# Substitutions in a nanobody against a Bacillota CRM domain

A helical glutamate, cradled by a nanobody loop, marked the site studied on this target, a CRM domain-containing protein from Bacillota. Every structure and every effect on binding described here was computed rather than measured.

Target sequence: MLNNQDKKYLRGLAQNLSPLVQIGKSGLSMNVYDTLDTALEAHELVKVNLLKTAPLETREAAIECAANTHAEVVHIVGRTFILYRRSKENKLGLKK

Starting nanobody: QVQLQESGGGLVQPGGSLRLSCAASGGTLSDRATSWVRQAPGEGREWVSSISPILGLTFYADSVKGRFTIARDNVKNTLYLLMDSLKSDDTAVYYCAKGAFRSSLGRADHWGQGTQVTVSS

A model of the two together, with the target as the first chain:
Amino acid sequence: MLNNQDKKYLRGLAQNLSPLVQIGKSGLSMNVYDTLDTALEAHELVKVNLLKTAPLETREAAIECAANTHAEVVHIVGRTFILYRRSKENKLGLKK
Amino acid sequence: QVQLQESGGGLVQPGGSLRLSCAASGGTLSDRATSWVRQAPGEGREWVSSISPILGLTFYADSVKGRFTIARDNVKNTLYLLMDSLKSDDTAVYYCAKGAFRSSLGRADHWGQGTQVTVSS
């Protein structure tokens, strides 16, 4: 859905975001997915951080979370990744 | 376009077992979460179980944990639900859904037509 121009724009916006979601020793859980769904609808652009105790790699987590929430991966840096999903309100105003 | 067809439902006594199947065509199941969801007469939809796309992580509603097992066969492009120790409360139409997870049932890409499971003596 996102073209490369949109990803570039969203990466710029995301640089100043604080992580809204953290993945810890329990890894990917129903609570993580519920929290992500709520956060994506409220904010559209969500930064996720993997704690050192997380039992999976950042890229794996990013791909699984995106697939489970119908989001797109905007960026992966270190132990963080950024997801985007258009909300009903289209708060960031990106074209479909 | 993906089409989903459930099968394997039927009438069973309490304590019995069934295996539901959901065959997909026109696309793959493995690129999204896939779920079993049930609906009893007069009730809303109740999420039952999900399997994640890449890692194959499985999740269950508390009401079925320990009794039901979800599995996905990527070669056959089929989702399964093994139901053991069935109770009357499990009576419902069972649907498979692609692209849905517990809190995101409204985001499902595709739903099957459903298969009836009836648990009665």

Residues are numbered sequentially along each chain, without an antibody scheme. The nanobody's second binding loop, CDR2, held that glutamate, Glu64, while CDR1 lay against target Asn68 and His70, and CDR3 reached target Asp34, Asp37 and Glu41. Each variant was built on and compared with the baseline, the best design up to that point.

## Leu57→Arg and Arg107→Leu

Binder Leu57 rested against target Leu28, and binder Arg107 formed salt bridges with target Asp37 and Glu41. Incorporating Leu57→Arg and Arg107→Leu was predicted to reduce affinity. No reliable pose emerged. Placing a charge beside a leucine and removing the salt bridges were both plausible costs.

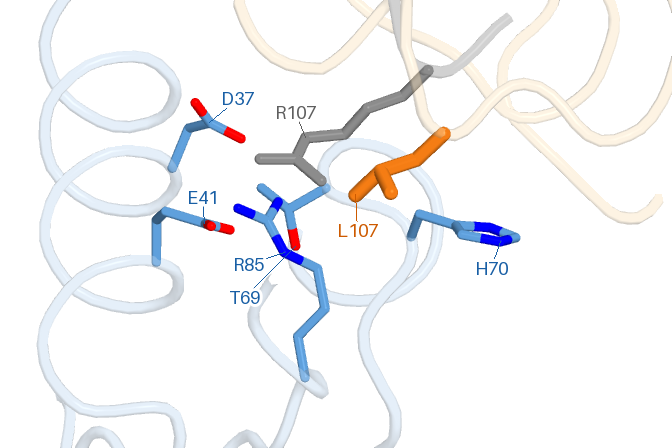
Arg107→Leu, with the old side chain gray, the new one orange, and target Asp37, Glu41, His70 and Arg85 blue. Dashes in these pictures mark polar contacts in a single prediction; the description keeps to bonds found in a majority of the models.

## Arg32→Glu and Phe59→Met

Binder Arg32 leaned on target His70, while binder Phe59 covered target Ser29, Met30 and Tyr33. With Arg32→Glu and Phe59→Met in place, predicted engagement was far worse than for the baseline. The variant could not be placed with confidence; either the charge reversal or the loss of a flat aromatic surface may have been responsible.

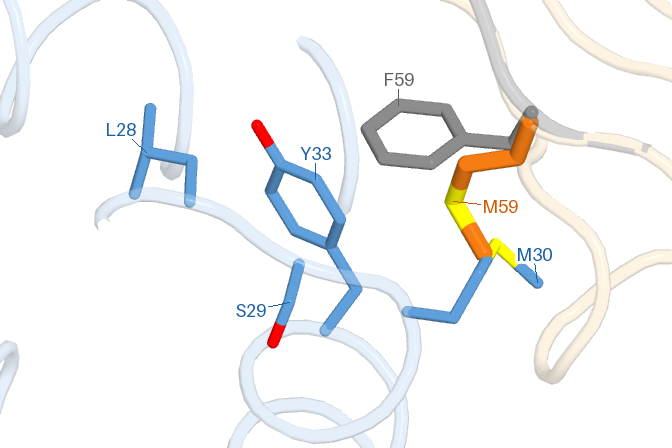
Phe59→Met, superimposed on the baseline pose, with target Leu28, Ser29, Met30 and Tyr33.

## Leu55→Ile and Gly99→His

Binder Leu55 lay against target Glu64 and hydrogen-bonded to it through the backbone; the backbone of binder Gly99 bonded to target His70. In this binder, Leu55→Ile with Gly99→His sharply reduced predicted binding and left the pose uncertain. Branching near the main chain, or a side chain where glycine had none, might have distorted these backbone contacts.

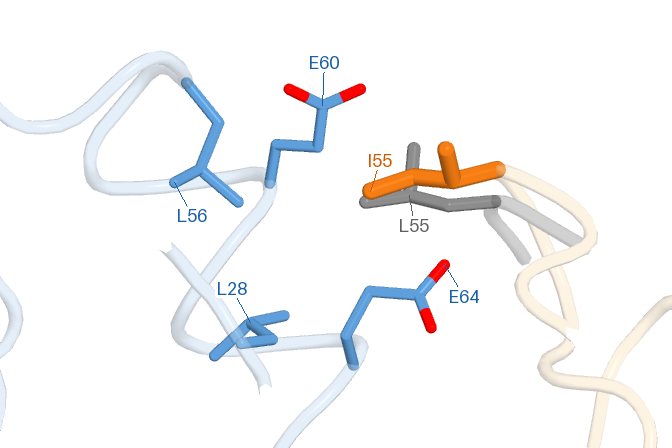
Leu55→Ile with target Leu28, Leu56, Glu60 and Glu64.

## Leu57→Pro

Leu57→Pro alone replaced the CDR2 side chain that met target Leu28. The variant's engagement with the target likely faded, according to the prediction. No dependable pose showed why, but proline restricts the backbone and lacks an amide hydrogen, so it may have reshaped the loop.

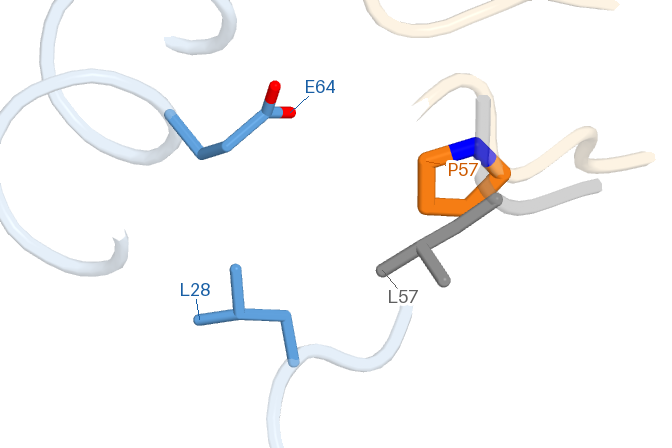
Leu57→Pro with target Leu28 and Glu64.

## Ser52→Thr and Ser103→Leu

Binder Ser52 and Ser103 hydrogen-bonded to target Glu64 and Asp34, respectively. With Ser52→Thr and Ser103→Leu, the modelled association seemed to hold, and the baseline was unchanged.

The threonine kept the bond to Glu64 and touched target Asn68. The leucine gave up the serine's hydrogen bond but lay against target Asp34 and Asp37, so added packing may have offset the loss.

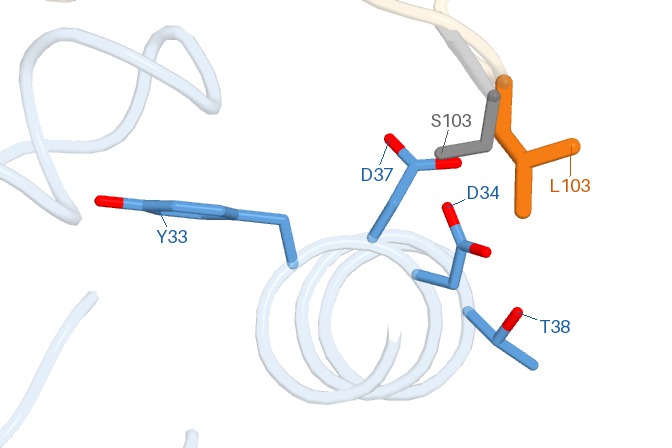
Ser103→Leu with target Tyr33, Asp34, Asp37 and Thr38.

## Phe101→Thr and Arg107→Tyr

In CDR3, Phe101 contacted target Met30, Tyr33 and Asn68, and Arg107 paired with target Asp37 and Glu41 near the like-charged target Arg85. With Phe101→Thr and Arg107→Tyr, predicted binding stayed about level, and neither was retained.

The threonine hydrogen-bonded to the backbone of Asn68, while the tyrosine bonded to Glu41 and rested on target His70 and Arg85. New polar contacts and relief of repulsion perhaps compensated for the lost packing and salt bridges.

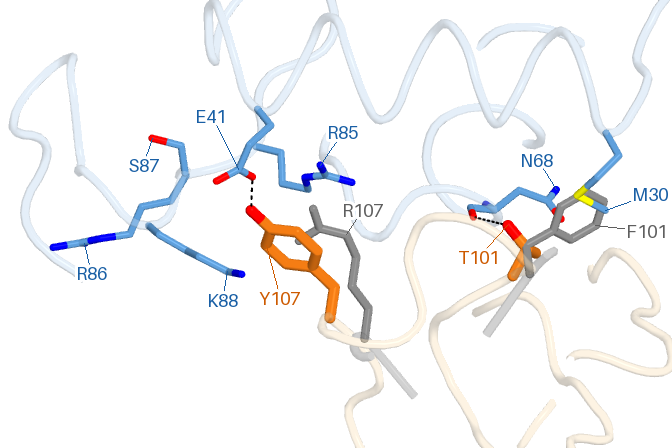
Phe101→Thr and Arg107→Tyr with target Met30, Glu41, Asn68 and Arg85.

## Ala33→Leu and Asp109→Glu

Binder Ala33, in CDR1, touched target Asn68, and binder Asp109, in CDR3, hydrogen-bonded to target His70. Incorporating Ala33→Leu and Asp109→Glu was predicted to boost affinity, and this variant became the baseline.

The leucine reached target Tyr33 and added a backbone hydrogen bond to Asn68. The glutamate kept the bond to His70 and also packed against it, while binder Arg32 gained a bond to the same histidine. Longer side chains of similar character probably filled spare room, although their contributions could not be separated.

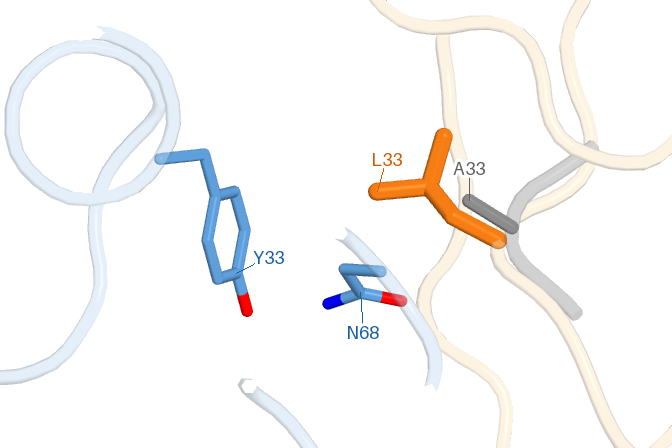
Binder Ala33→Leu with target Tyr33 and Asn68.

## Pro53→Ala and Phe59→Tyr

In CDR2, Pro53 now only grazed target Glu64, Ala67 and Asn68, while Phe59 still covered target Ser29, Met30 and Tyr33. With Pro53→Ala and Phe59→Tyr in place, the target was predicted to be engaged far better than by the baseline. Both were carried forward.

The alanine's backbone hydrogen-bonded to Glu64 and Asn68, plausibly helped by the amide hydrogen that proline lacks. The tyrosine preserved the ring's packing, extended it to target Leu28, and hydrogen-bonded to Tyr33 and the Leu28 backbone. Either substitution, or both, could have supplied the gain.

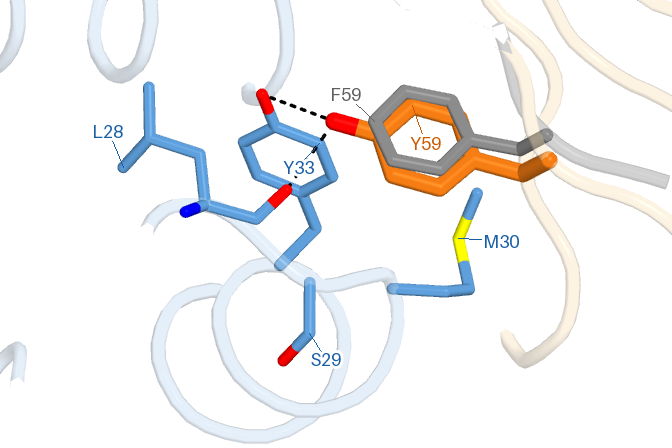
Phe59→Tyr with target Leu28, Ser29, Met30 and Tyr33.

## Ser52→Thr

Ser52→Thr, now alone, added a methyl group to the binder serine that bonded to target Glu64. In this binder, the substitution greatly reduced predicted binding.

The threonine kept that bond and pressed against target Tyr33 and Asn68, but backbone bonds from binder Leu33 to Asn68 and from binder Ala53 to Glu64 disappeared. The methyl group may have crowded an interface that had tightened since threonine was tolerated alongside Ser103→Leu. A substitution's effect can depend on its neighbours.

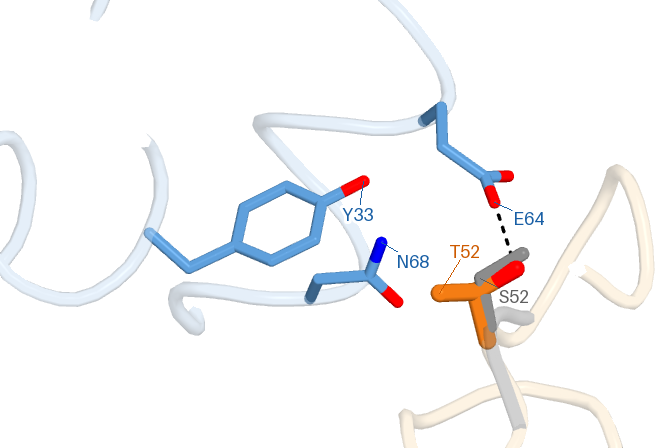
Ser52→Thr with target Tyr33, Glu64 and Asn68.

## Ser52→Thr and Leu57→Thr

Binder Ser52 bonded to target Glu64, and binder Leu57 met target Leu28. With threonine at both positions, the modelled association seemed to deteriorate.

Binder Thr57 found no steady partner, and binder Ala53 again lost its bond to Glu64, consistent with crowding by Thr52. The contacts did not explain why the decline was smaller than with Ser52→Thr alone.

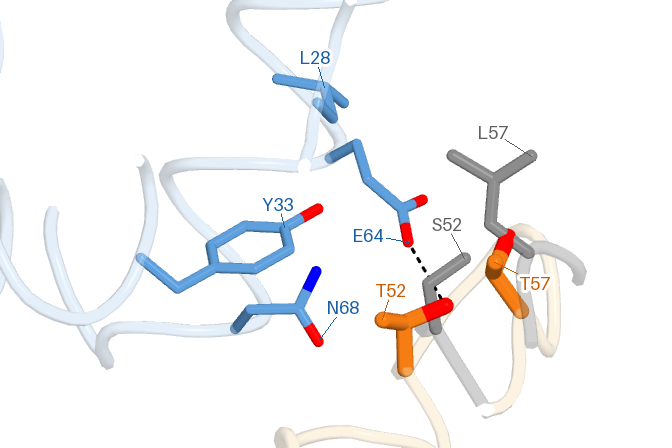
Ser52→Thr and Leu57→Thr with target Leu28, Tyr33, Glu64 and Asn68.

## Arg32→Gln and Tyr59→Val

Binder Arg32 hydrogen-bonded to target His70 and the backbone of target Ala67, while binder Tyr59 spanned target Leu28, Ser29, Met30 and Tyr33. With Arg32→Gln and Tyr59→Val, predicted binding went down steeply.

The nanobody adopted a different pose, with the glutamine just brushing target Glu72 and the valine against target Arg59 and Ile63. The smaller side chains apparently could not maintain the earlier orientation.

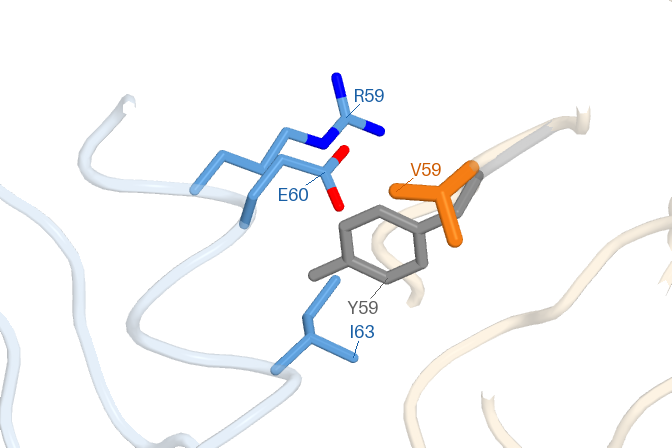
Binder Tyr59→Val, with the baseline superimposed on the variant's pose, beside target Arg59, Glu60 and Ile63.

## Tyr59→Thr

Tyr59→Thr kept a hydroxyl group but removed the binder ring lying across target Leu28, Ser29, Met30 and Tyr33. Incorporating it was predicted to reduce affinity greatly.

The threonine touched only Met30, and binder Leu33 and Trp47 lost their packing against target Tyr33 and Met30, respectively. A hydroxyl on so short a side chain presumably could not reach the tyrosine's partners.

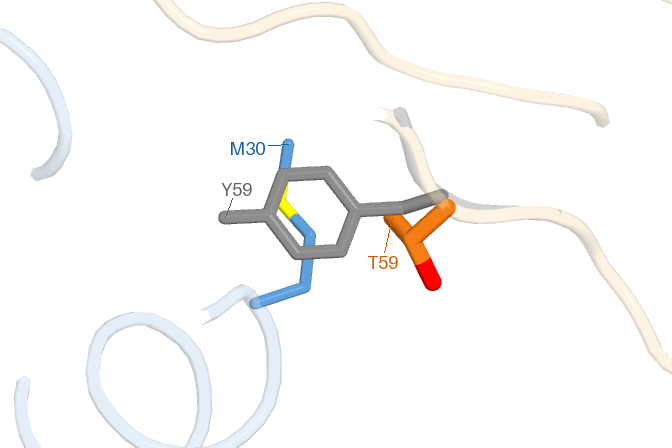
Tyr59→Thr, with the baseline superimposed on the variant's pose, beside target Met30.

## Ala53→Asn and Leu57→Lys

The backbone of binder Ala53 bonded to target Glu64 and Asn68, and binder Leu57 rested on target Leu28. With Ala53→Asn and Leu57→Lys in place, computed engagement was far worse than for the baseline.

Both new residues made only glancing contact, and binder Tyr59 lost its hydrogen bonds to target Leu28 and Tyr33. This suggested that the longer, polar side chains had unseated part of CDR2.

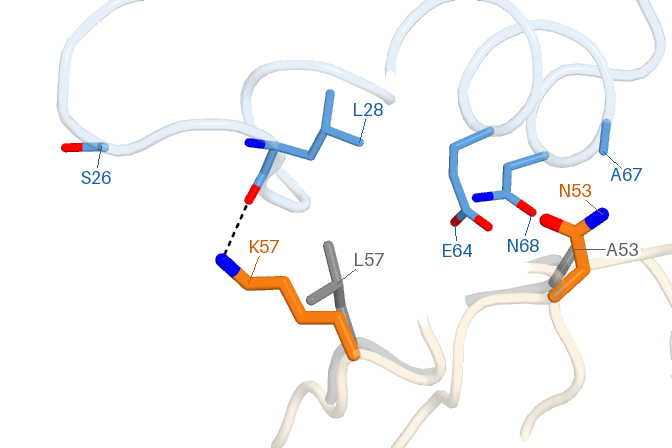
Ala53→Asn and Leu57→Lys with target Ser26, Leu28, Glu64, Ala67 and Asn68.

## Ser50→Phe and Gly99→Tyr

Binder Ser50 scarcely reached target Met30, and the backbone of binder Gly99 bonded to target His70. In this binder, Ser50→Phe with Gly99→Tyr severely reduced predicted binding. No trustworthy pose was obtained, but one or both positions may have lacked room for a ring.

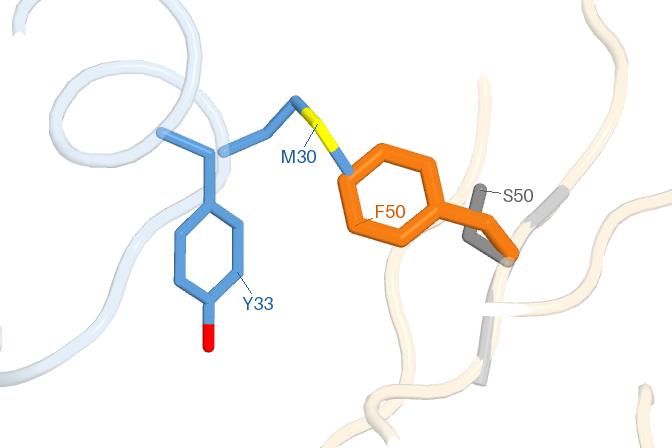
Ser50→Phe, superimposed on the baseline pose, with target Met30 and Tyr33.

## Ser104→Asn

Ser104, in CDR3, hydrogen-bonded to target Asp37. The Ser104→Asn variant's engagement likely intensified, as modelled, and it became the baseline.

The asparagine bonded to the same aspartate, while binder Phe101 lost contact with target Met30 and binder Arg107 lost a backbone bond to target His70. The amide might have offered better bonding geometry, but the contacts alone did not account for the gain.

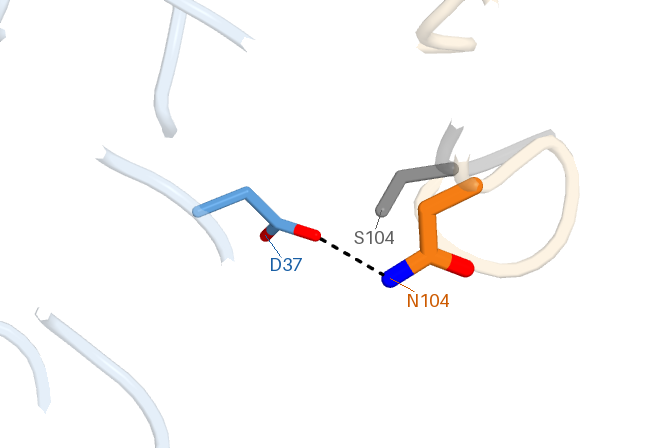
Ser104→Asn with target Asp37.

## Tyr59→Met

Tyr59→Met put a flexible, nonpolar chain in place of the binder residue that packed against and hydrogen-bonded to target Leu28 and Tyr33. With this substitution, the modelled association seemed to deteriorate sharply.

The pose changed, leaving the methionine against target Glu60 and Ile63. Hydrophobicity alone appeared to be no replacement for the tyrosine's shape and hydroxyl group.

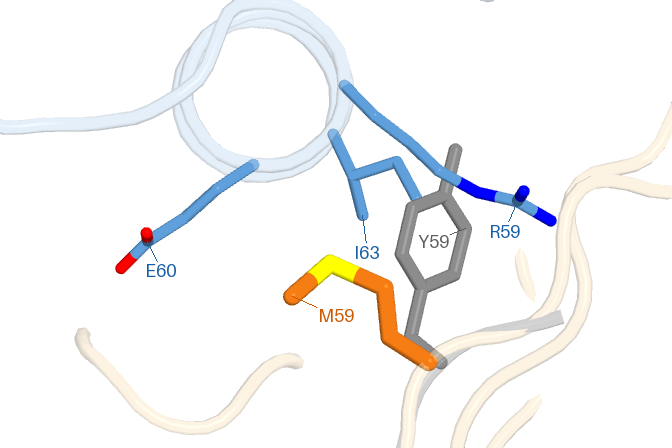
Binder Tyr59→Met, with the baseline superimposed on the variant's pose, beside target Arg59, Glu60 and Ile63.

## Ala33→Leu, Pro53→Ala, Phe59→Tyr, Ser104→Asn and Asp109→Glu together

The best design carried these five substitutions. It was predicted to bind far better than the starting nanobody, with a confidently modelled interface.

Final sequence: QVQLQESGGGLVQPGGSLRLSCAASGGTLSDRLTSWVRQAPGEGREWVSSISAILGLTYYADSVKGRFTIARDNVKNTLYLLMDSLKSDDTAVYYCAKGAFRSNLGRAEHWGQGTQVTVSS

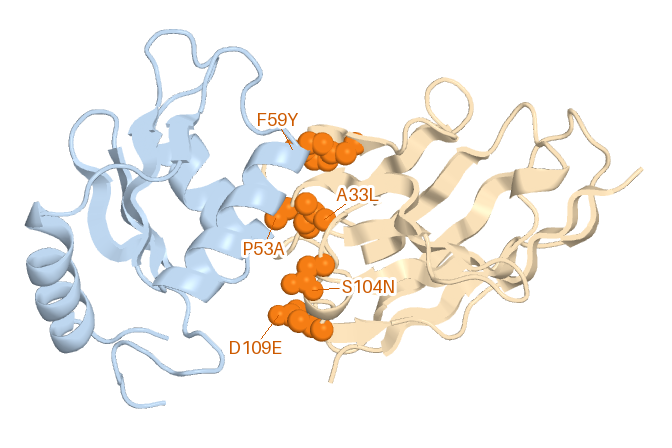
The final complex, with the target pale blue, the binder pale orange, and side chains that differ from the start as orange spheres.

Against this target, the predictions favored a tyrosine at binder position 59, packed across target Leu28, Ser29, Met30 and Tyr33; every variant without an aromatic ring there fared far worse. They also favored small residues at binder positions 52 and 53, serine and alanine, with the CDR2 backbone bonding to target Glu64. Binder Leu33 and Glu109, favored as a pair, joined binder Arg32 in covering target Tyr33, Asn68 and His70.

Opposite target Asp34, Asp37 and Glu41, the preferred CDR3 offered positive charges and hydrogen-bond donors: Arg102, Ser103, Asn104 and Arg107. This loop allowed some latitude, since paired substitutions involving positions 101, 103 and 107 left predicted binding about level.

The predictions disfavored proline at binder position 57 and, in the more closely fitted interface, threonine at 52. Charged residues at 57, asparagine at 53, replacement of Arg32, and rings at 50 or 99 also accompanied losses, although each was tested only alongside another substitution.